A glutamate on a surface loop of bacterial acylphosphatase was the most distinctive residue of this site: in the starting complex with an antibody Fv, it had three basic side chains around it. Beside it lay a helical face of small alanines bordered by more acids. All structures and binding outcomes here were predicted by computer, and none was measured.

Target: MPAKKILYSGRVQGVGFRYSTKQIASGFEVTGSVKNLPDGRVELLACAQDAEELEAFLAAIDESSLGSLIKERETTAVTPPAGMRGFVIER

Starting Fv: VH: QVQLVQSGAEVKKPGASVKVSCKASGYIFTFRFTHWVRQAPGQGLEWMGRIFPLVGIKKYAPRLQDRVTMTRDTSTSTVYMELSSLRSEDTAVYYCARLEKDTEGKKDVWGQGTTVTVSS VL: DVVMTQSPLSLPVTLGQPASISCKSSQSLVNEYGDTRLNWFQQRPGQSPRRLIYKGSNRDSGVPDRFSGSGSGTDFTLKISRVEAEDVGVYYCMQKNELPYTFGQGTRLEIK

The predicted pose of the binder on its target:
Amino acid sequence: MPAKKILYSGRVQGVGFRYSTKQIASGFEVTGSVKNLPDGRVELLACAQDAEELEAFLAAIDESSLGSLIKERETTAVTPPAGMRGFVIER
Amino acid sequence: QVQLVQSGAEVKKPGASVKVSCKASGYIFTFRFTHWVRQAPGQGLEWMGRIFPLVGIKKYAPRLQDRVTMTRDTSTSTVYMELSSLRSEDTAVYYCARLEKDTEGKKDVWGQGTTVTVSS
Amino acid sequence: DVVMTQSPLSLPVTLGQPASISCKSSQSLVNEYGDTRLNWFQQRPGQSPRRLIYKGSNRDSGVPDRFSGSGSGTDFTLKISRVEAEDVGVYYCMQKNELPYTFGQGTRLEIK
Repeated sequence: MPAKKILYSGRVQGVGFRYSTKQIASGFEVTGSVKNLPDGRVELLACAQDAEELEAFLAAIDESSLGSLIKERETTAVTPPAGMRGFVIER
Repeated sequence: QVQLVQSGAEVKKPGASVKVSCKASGYIFTFRFTHWVRQAPGQGLEWMGRIFPLVGIKKYAPRLQDRVTMTRDTSTSTVYMELSSLRSEDTAVYYCARLEKDTEGKKDVWGQGTTVTVSS
Repeated sequence: DVVMTQSPLSLPVTLGQPASISCKSSQSLVNEYGDTRLNWFQQRPGQSPRRLIYKGSNRDSGVPDRFSGSGSGTDFTLKISRVEAEDVGVYYCMQKNELPYTFGQGTRLEIK
């Protein structure tokens, strides 16, 4: 199952970014997590059954109202997180 | 209410193409996959592919990928499936569908179907 | 492609009696998270397909409790505990564990 880690920079903390990301995720067959990092970025871990589902989810974030809050993205392919069920907000 | 409304029945000759439309209402169709599934007379269901209209991400069934094209028009909330080089075995009812993820309370939405007849 | 094989293809049943439909996949439908990627659909005469069961055993909302799904890995069963007249139609299993999604051939349920 394809998985990616995205680090979002910009006005992404304290603005409902994590909550909105989880709401978008509810429309896709994705698992993973979103959390605030101490450096002011937001980390998204996302895993889907196929690459096109994952790409569609990430595109939906970029094309949503969240897109205007993002200045930069750092995307890395990762191994699917062990034990991950559903899509959750982490601390 | 959520609806998918398809274009009307078509009769085509072998070697022609057909383009079936599927108009979405009641939801933000660009943020959802639309799937196409066909059913030949007296036969089972065949998944043809899907499109994500927001950015045009597509996946086709390998058996059909050389002949099928899926497109969208976001201004009319419409997706299209075009099948080229038609053969008699392409005679079928063609459905568009919003297939939901597997969770409680999420239901699929299907169009009414479009009959395509390919006759020599 | 994952091959889905249903049996029987034709199933005449007396009203009020149980019905059982088998579906076998050419490979395991359990994904890396342990979810069974198998759905059951009902298609009544002249209608579009309707999802009955998702993840192998979960009834969709509004589906009567006389319908149940079971099985694991590659072998799956749809059961109707007491067949009613409205149950007439064709039943399909579908795998969504990998693309392309593939269906069984269908089982036609009829009242005899």

Numbering is sequential along each chain and follows no antibody scheme. Binder residues carry VH or VL, while unprefixed residues, like that glutamate, E29, belong to the target. Each design was made from, and compared with, the best one so far, called the incumbent.

## Design 1: VL K96->N

With VL K96->N, predicted affinity decreased sharply. This CDR-L3 lysine had formed a salt bridge with E29, and the variant could not be placed reliably on the target. Asparagine is shorter and neutral, so losing the charge pair was the likely cause.

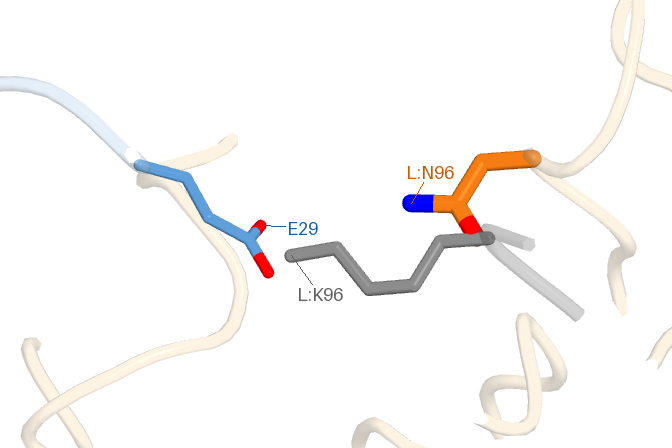
VL K96->N beside E29, with the old side chain in gray, the new one in orange and the target in blue. Only one of the repeated predictions is pictured each time, with dashes for its possible hydrogen bonds; the text goes by what most predictions agree on, which may be fewer bonds.

## Design 2: VH I57->E / VL R37->N

The pair VH I57->E / VL R37->N was predicted to bind far more weakly. The CDR-H2 isoleucine had rested against E52, E55 and A56, while the CDR-L1 arginine had made a second salt bridge to E29. No dependable complex emerged. One edit brought an acid toward other acids and the other removed a complementary charge, so either could have been responsible.

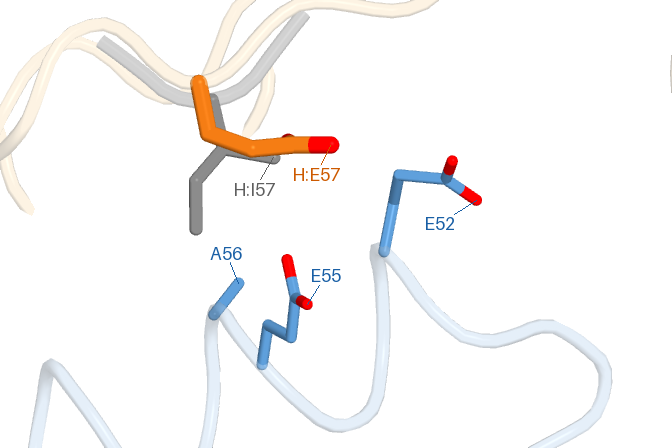
VH I57->E overlaid on the earlier pose, with E52, E55 and A56.

## Design 3: VH L54->D

VH L54->D was computed to be strongly unfavorable. The leucine, in CDR-H2, had covered A60 and E63, and the variant had no convincing binding mode. Aspartate is costly to strip of water against an alanine methyl group, and it would probably also have been repelled by E63.

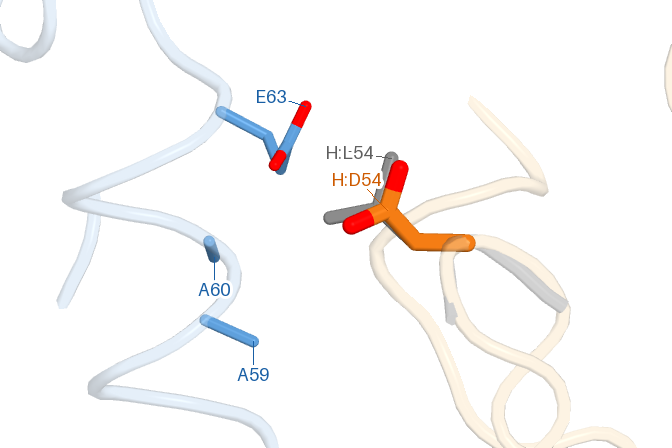
VH L54->D overlaid on the earlier pose, with A59, A60 and E63.

## Design 4: VH F31->T / VH R50->N

Predicted affinity decreased greatly for VH F31->T / VH R50->N. The CDR-H1 phenylalanine had leaned on A60, and the CDR-H2 arginine had formed salt bridges with D50 and E53. The variant's placement was too uncertain to read contacts from. A large nonpolar surface and a positive charge disappeared together, so their contributions could not be separated.

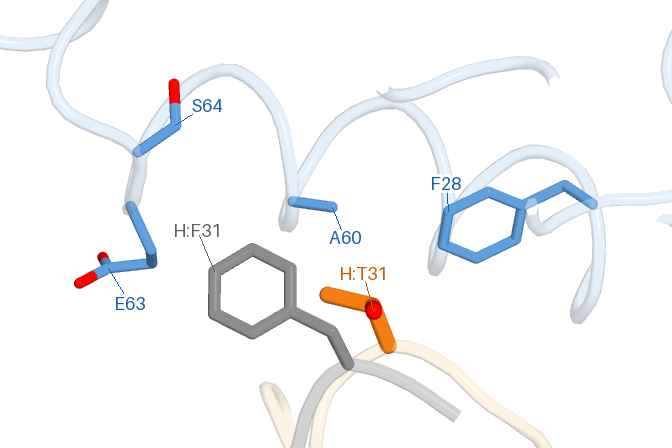
VH F31->T overlaid on the earlier pose, with F28, A60, E63 and S64.

## Design 5: VH I57->V / VL E32->F

The design carrying VH I57->V / VL E32->F was predicted to bind more weakly. Valine, one carbon smaller than isoleucine, kept the contact with A56 but no longer reached E52 or E55. In CDR-L1, phenylalanine lay against M1 as the glutamate had, but without the hydrogen bond to its backbone.

The whole pose also moved: VH F31 traded A60 for Q23, and VH F33 left E53 and A56 for G27 and F28. This design alone could not show which edit caused the decrease.

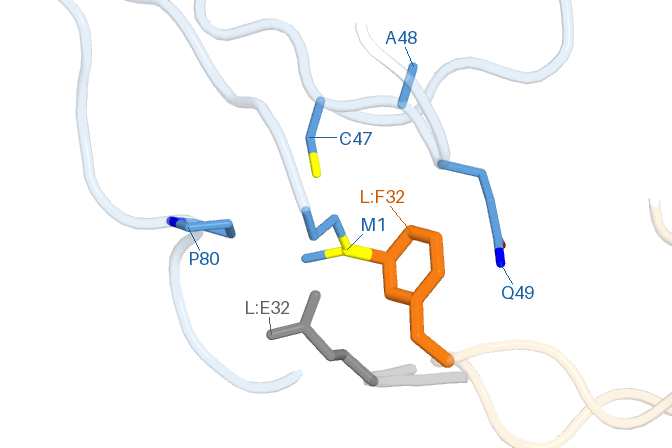
VL E32->F with M1, C47, A48, Q49 and P80.

## Design 6: VH I57->K / VH K101->Q

Combining VH I57->K / VH K101->Q was computed to be highly unfavorable. VH K101, in CDR-H3, had hydrogen-bonded to the backbone of S26 and F28 while lying against S26 and E29. Backbone carbonyls near the end of a helix suit a positive group, which glutamine lacks. At VH 57, lysine might have complemented the nearby acids, but it gave up isoleucine's branched shape. With no trustworthy structure for the variant, both explanations remained open.

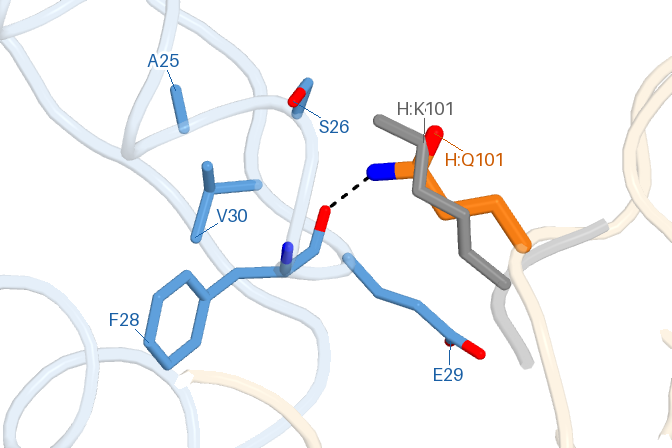
VH K101->Q with A25, S26, F28, E29 and V30.

## Design 7: VL R37->M

VL R37->M decreased predicted affinity. The salt bridge to E29 vanished, and methionine only grazed Q49. Elsewhere, VH F31 picked up S64, VH F33 picked up F28, and VH K101 moved a hydrogen bond from the backbone of S26 to that of V30. These adjustments apparently did not compensate. Since methionine keeps much of arginine's length, the charged tip was probably what mattered.

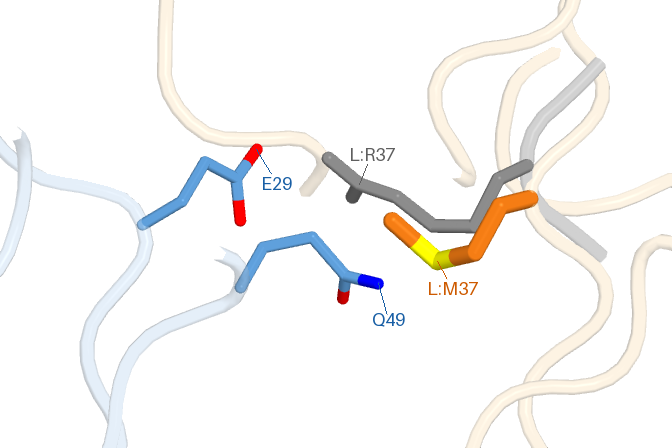
VL R37->M with E29 and Q49.

## Design 8: VH R32->K

After VH R32->K, the Fv was predicted to bind much more weakly. The CDR-H1 arginine had only brushed G27, and lysine made no lasting contact. The losses appeared on the other chain: VL N31 left M1, VL Y33 left C47, and VL N97 lost a hydrogen bond to Q49. The local contacts did not explain so large an effect from a swap that preserved charge. The starting Fv was still the incumbent.

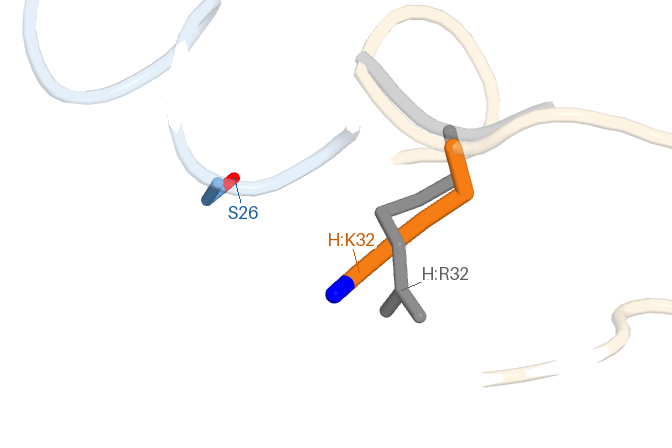
VH R32->K near S26, with the old binder superimposed on the new pose.

## Design 9: VL E32->F

On its own, VL E32->F increased predicted affinity. Glutamate had touched M1 and hydrogen-bonded to its backbone, whereas phenylalanine lay against both M1 and P80. Methionine and proline are good nonpolar partners for an aromatic ring, and the added packing plausibly outweighed the lost bond.

This became the incumbent. It also suggested that the decrease in design 5 came from VH I57->V, alone or through the combination.

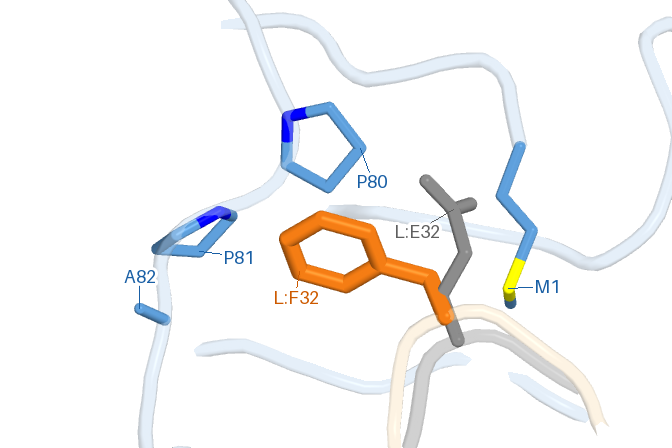
VL E32->F with M1, P80, P81 and A82.

## Design 10: VH K58->D

VH K58->D left predicted affinity essentially unchanged and was not kept. Neither residue engaged the target consistently. Although this CDR-H2 position adjoined VH I57, it tolerated a full charge reversal, presumably because its side chain lay outside the interface.

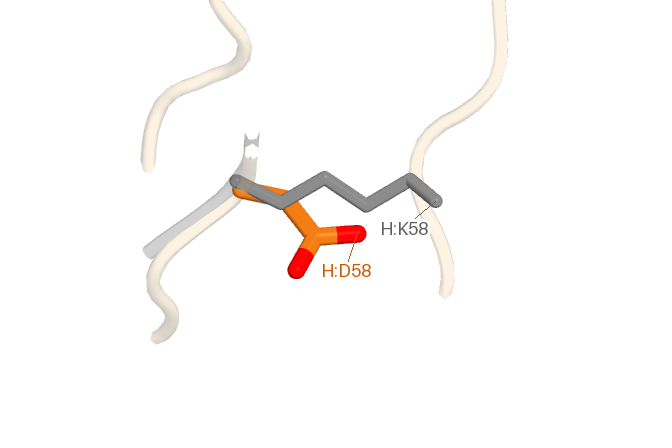
VH K58->D, with the old binder superimposed on the new pose and no target residue near enough to draw.

## Design 11: VL N97->G

VL N97->G was computed to be about neutral, so the incumbent stayed. By this stage the CDR-L3 asparagine was only skimming Q49, and glycine did the same. Removing the side chain at no evident cost suggested that its amide was contributing little.

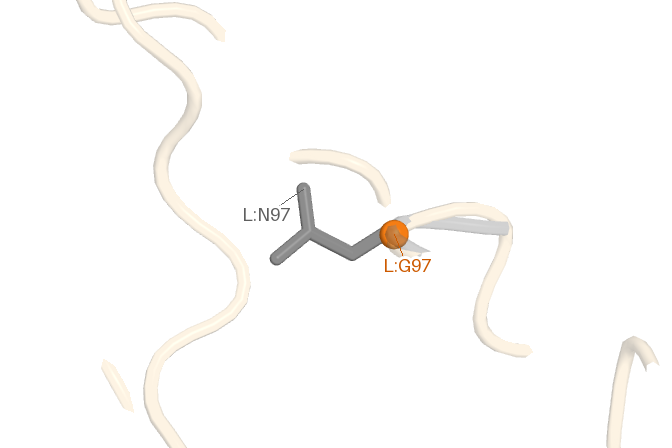
VL N97->G, with the old binder superimposed on the new pose and no target residue within drawing range.

## Design 12: VH D102->G

The VH D102->G design was predicted to bind about as tightly as the incumbent. In the starting Fv, this CDR-H3 aspartate had hydrogen-bonded to E29 through its backbone, with the two negative charges close together. In the incumbent it had no persistent contact, and neither did glycine, so there may have been little repulsion left to relieve. VH F52 gained G27 and VH I57 gained E63 without a net benefit, and the edit was dropped.

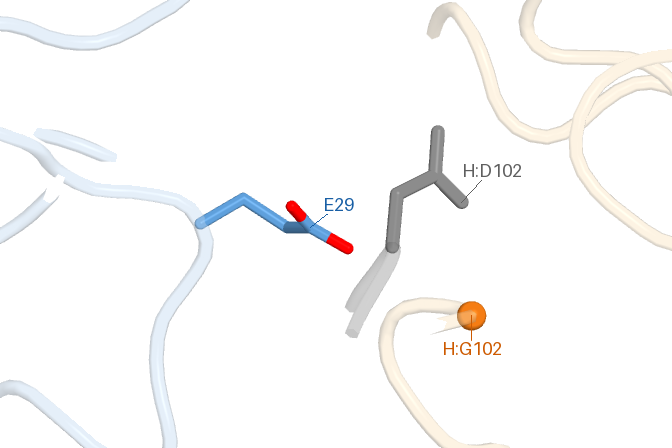
VH D102->G with E29.

## Design 13: VH I28->D

With VH I28->D, the Fv was predicted to bind more tightly. Neither side chain at this CDR-H1 position held a stable contact with the target, so direct interactions did not account for the gain. An effect on loop shape or long-range electrostatics was possible but unproven. The edit joined VL E32->F in the new incumbent.

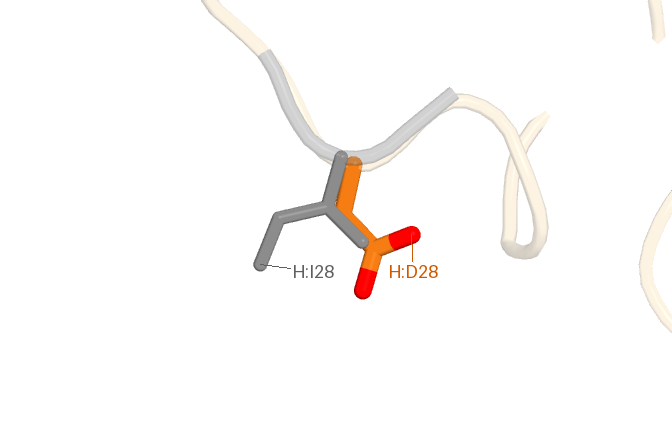
VH I28->D, with the old binder superimposed on the new pose and no target residue close enough to show.

## Design 14: VL N97->L

Predicted affinity held level with VL N97->L. Leucine made only the glancing contact with Q49 that asparagine had, and VH K101 stopped packing against E29. Exchanging a polar side chain for a nonpolar one of similar size seemed to matter little at so loose a contact, and the incumbent remained.

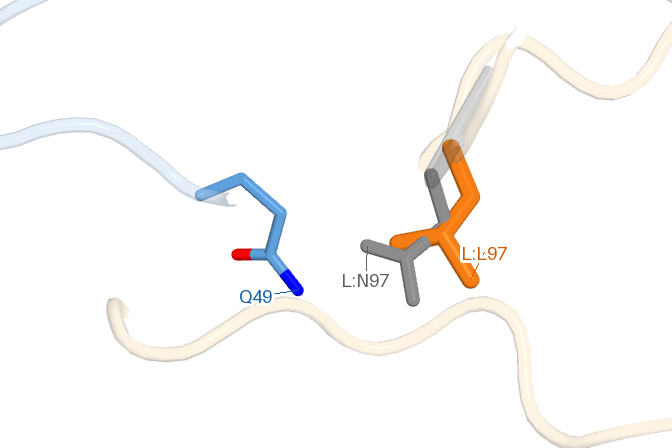
VL N97->L with Q49.

## Design 15: VL N97->S

VL N97->S made no appreciable difference to computed binding and was set aside. Serine, like asparagine, stayed at the fringe of Q49. VL Y33 lost its contact with M84 and its backbone hydrogen bond to R85, which hinted that those two interactions were dispensable in this setting.

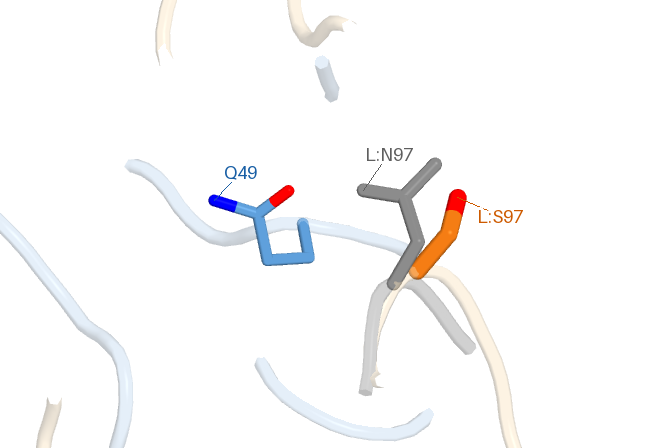
VL N97->S with Q49.

## Design 16: VH R32->L

VH R32->L was computed to be neither favorable nor unfavorable and was not retained. In the incumbent, the arginine had hydrogen-bonded to S26, while leucine found no regular partner. Both the bond and the charge therefore appeared expendable. That argued against reading design 8 as a simple need for arginine, although the two edits were made on different incumbents.

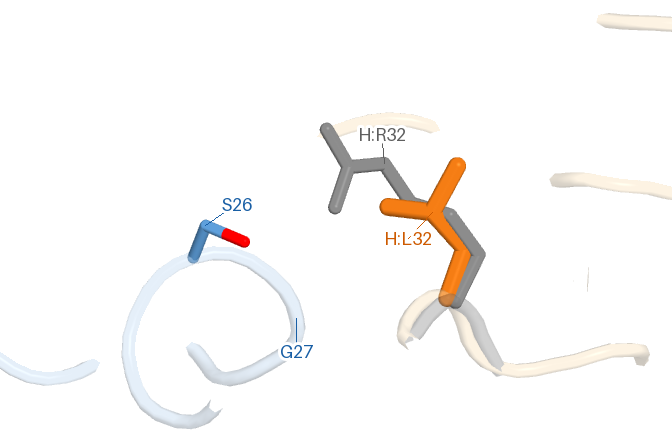
VH R32->L with S26 and G27.

## Design 17: VL E98->R

For VL E98->R, predicted affinity stayed about where it was. A positive residue in CDR-L3 might have suited the target's D50, but neither glutamate nor arginine settled into any contact. VL F32 also lost touch with P80, a reason for caution about crediting that contact alone in design 9. The incumbent was unchanged.

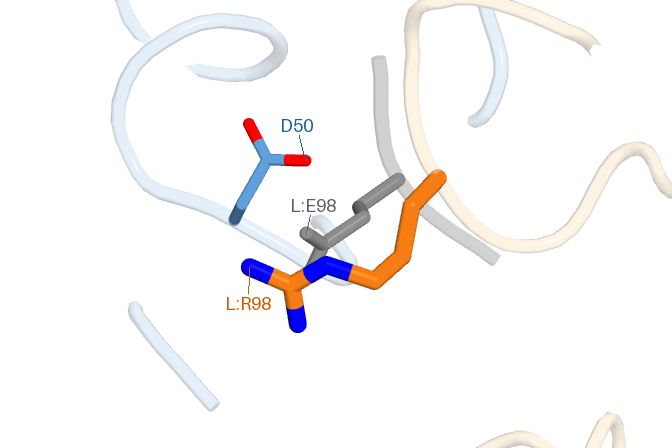
VL E98->R with D50.

## Design 18: VH T30->L / VL N97->L

Together, VH T30->L / VL N97->L increased predicted affinity. VL L97 now sat against Q49, which the asparagine had hardly reached, while VL Y33 lost M84. At VH 30, in CDR-H1, neither threonine nor leucine had a sustained target contact.

VL N97->L alone had been neutral on this same incumbent, so the gain appeared to require VH T30->L. Whether that edit would have sufficed alone was untested, and its contacts offered no mechanism. Both edits were kept.

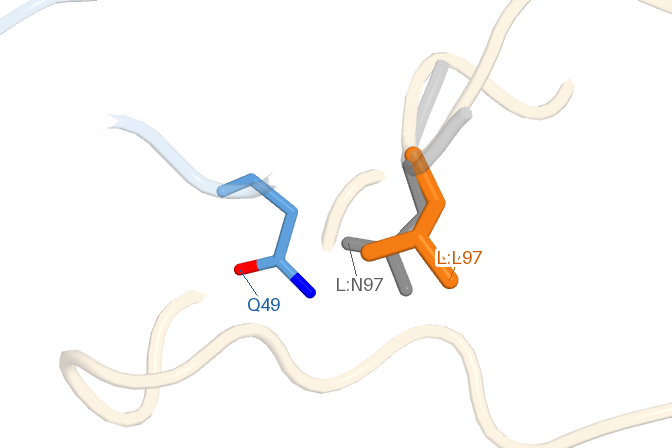
VL N97->L, one of the paired edits, with Q49.

## What the predictions favored

Design 18 was the best overall and was predicted to bind far more tightly than the start. It carried VH I28->D / VH T30->L / VL E32->F / VL N97->L.

Final Fv: VH: QVQLVQSGAEVKKPGASVKVSCKASGYDFLFRFTHWVRQAPGQGLEWMGRIFPLVGIKKYAPRLQDRVTMTRDTSTSTVYMELSSLRSEDTAVYYCARLEKDTEGKKDVWGQGTTVTVSS VL: DVVMTQSPLSLPVTLGQPASISCKSSQSLVNFYGDTRLNWFQQRPGQSPRRLIYKGSNRDSGVPDRFSGSGSGTDFTLKISRVEAEDVGVYYCMQKLELPYTFGQGTRLEIK

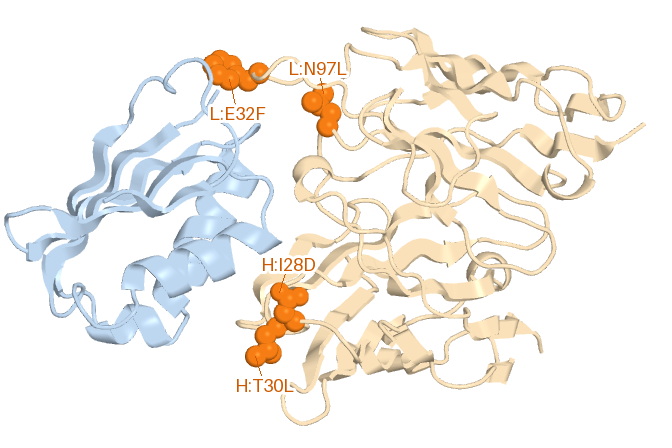
The whole final complex, with the target in pale blue, the binder in pale orange and the side chains that differ from the start as orange spheres.

The final interface was modelled with confidence, and several unedited residues had changed partners. VH F31 now lay on Q23 and I24, VH F33 on G27 and F28, and VH L54 on I24. VH F52 spanned I24, F28 and A60, while VH V55 and VH I57 covered the area around A60 and E63. Across this largely helical face, the predictions favored aromatic and branched nonpolar side chains.

Around the acids, they favored positive charge. The clearest evidence came from single edits at VL R37 and VL K96, both starting partners of E29, though only VL R37 kept that salt bridge in the final model. VH R50 paired with E53, VH K59 paired with E52, and VH K101 hydrogen-bonded to the F28 backbone, but none of these was edited alone.

Near the target's termini, the predictions preferred phenylalanine to glutamate at VL 32, against M1 and P80. Alongside it, VL Y33 hydrogen-bonded to T31 and VL D35 formed a salt bridge with R85. VL 97 accepted small, polar and nonpolar residues alike. VH D28 was favored, as was VH L30 in company with VL L97, although neither VH residue had a steady target contact.

By these predictions, the things to avoid were neutral replacements for E29's salt-bridge partners, aspartate at VH 54 and lysine at VH 32. VH I57 was also safest left alone, since every design that changed it was predicted to bind more weakly, though always with a second edit present.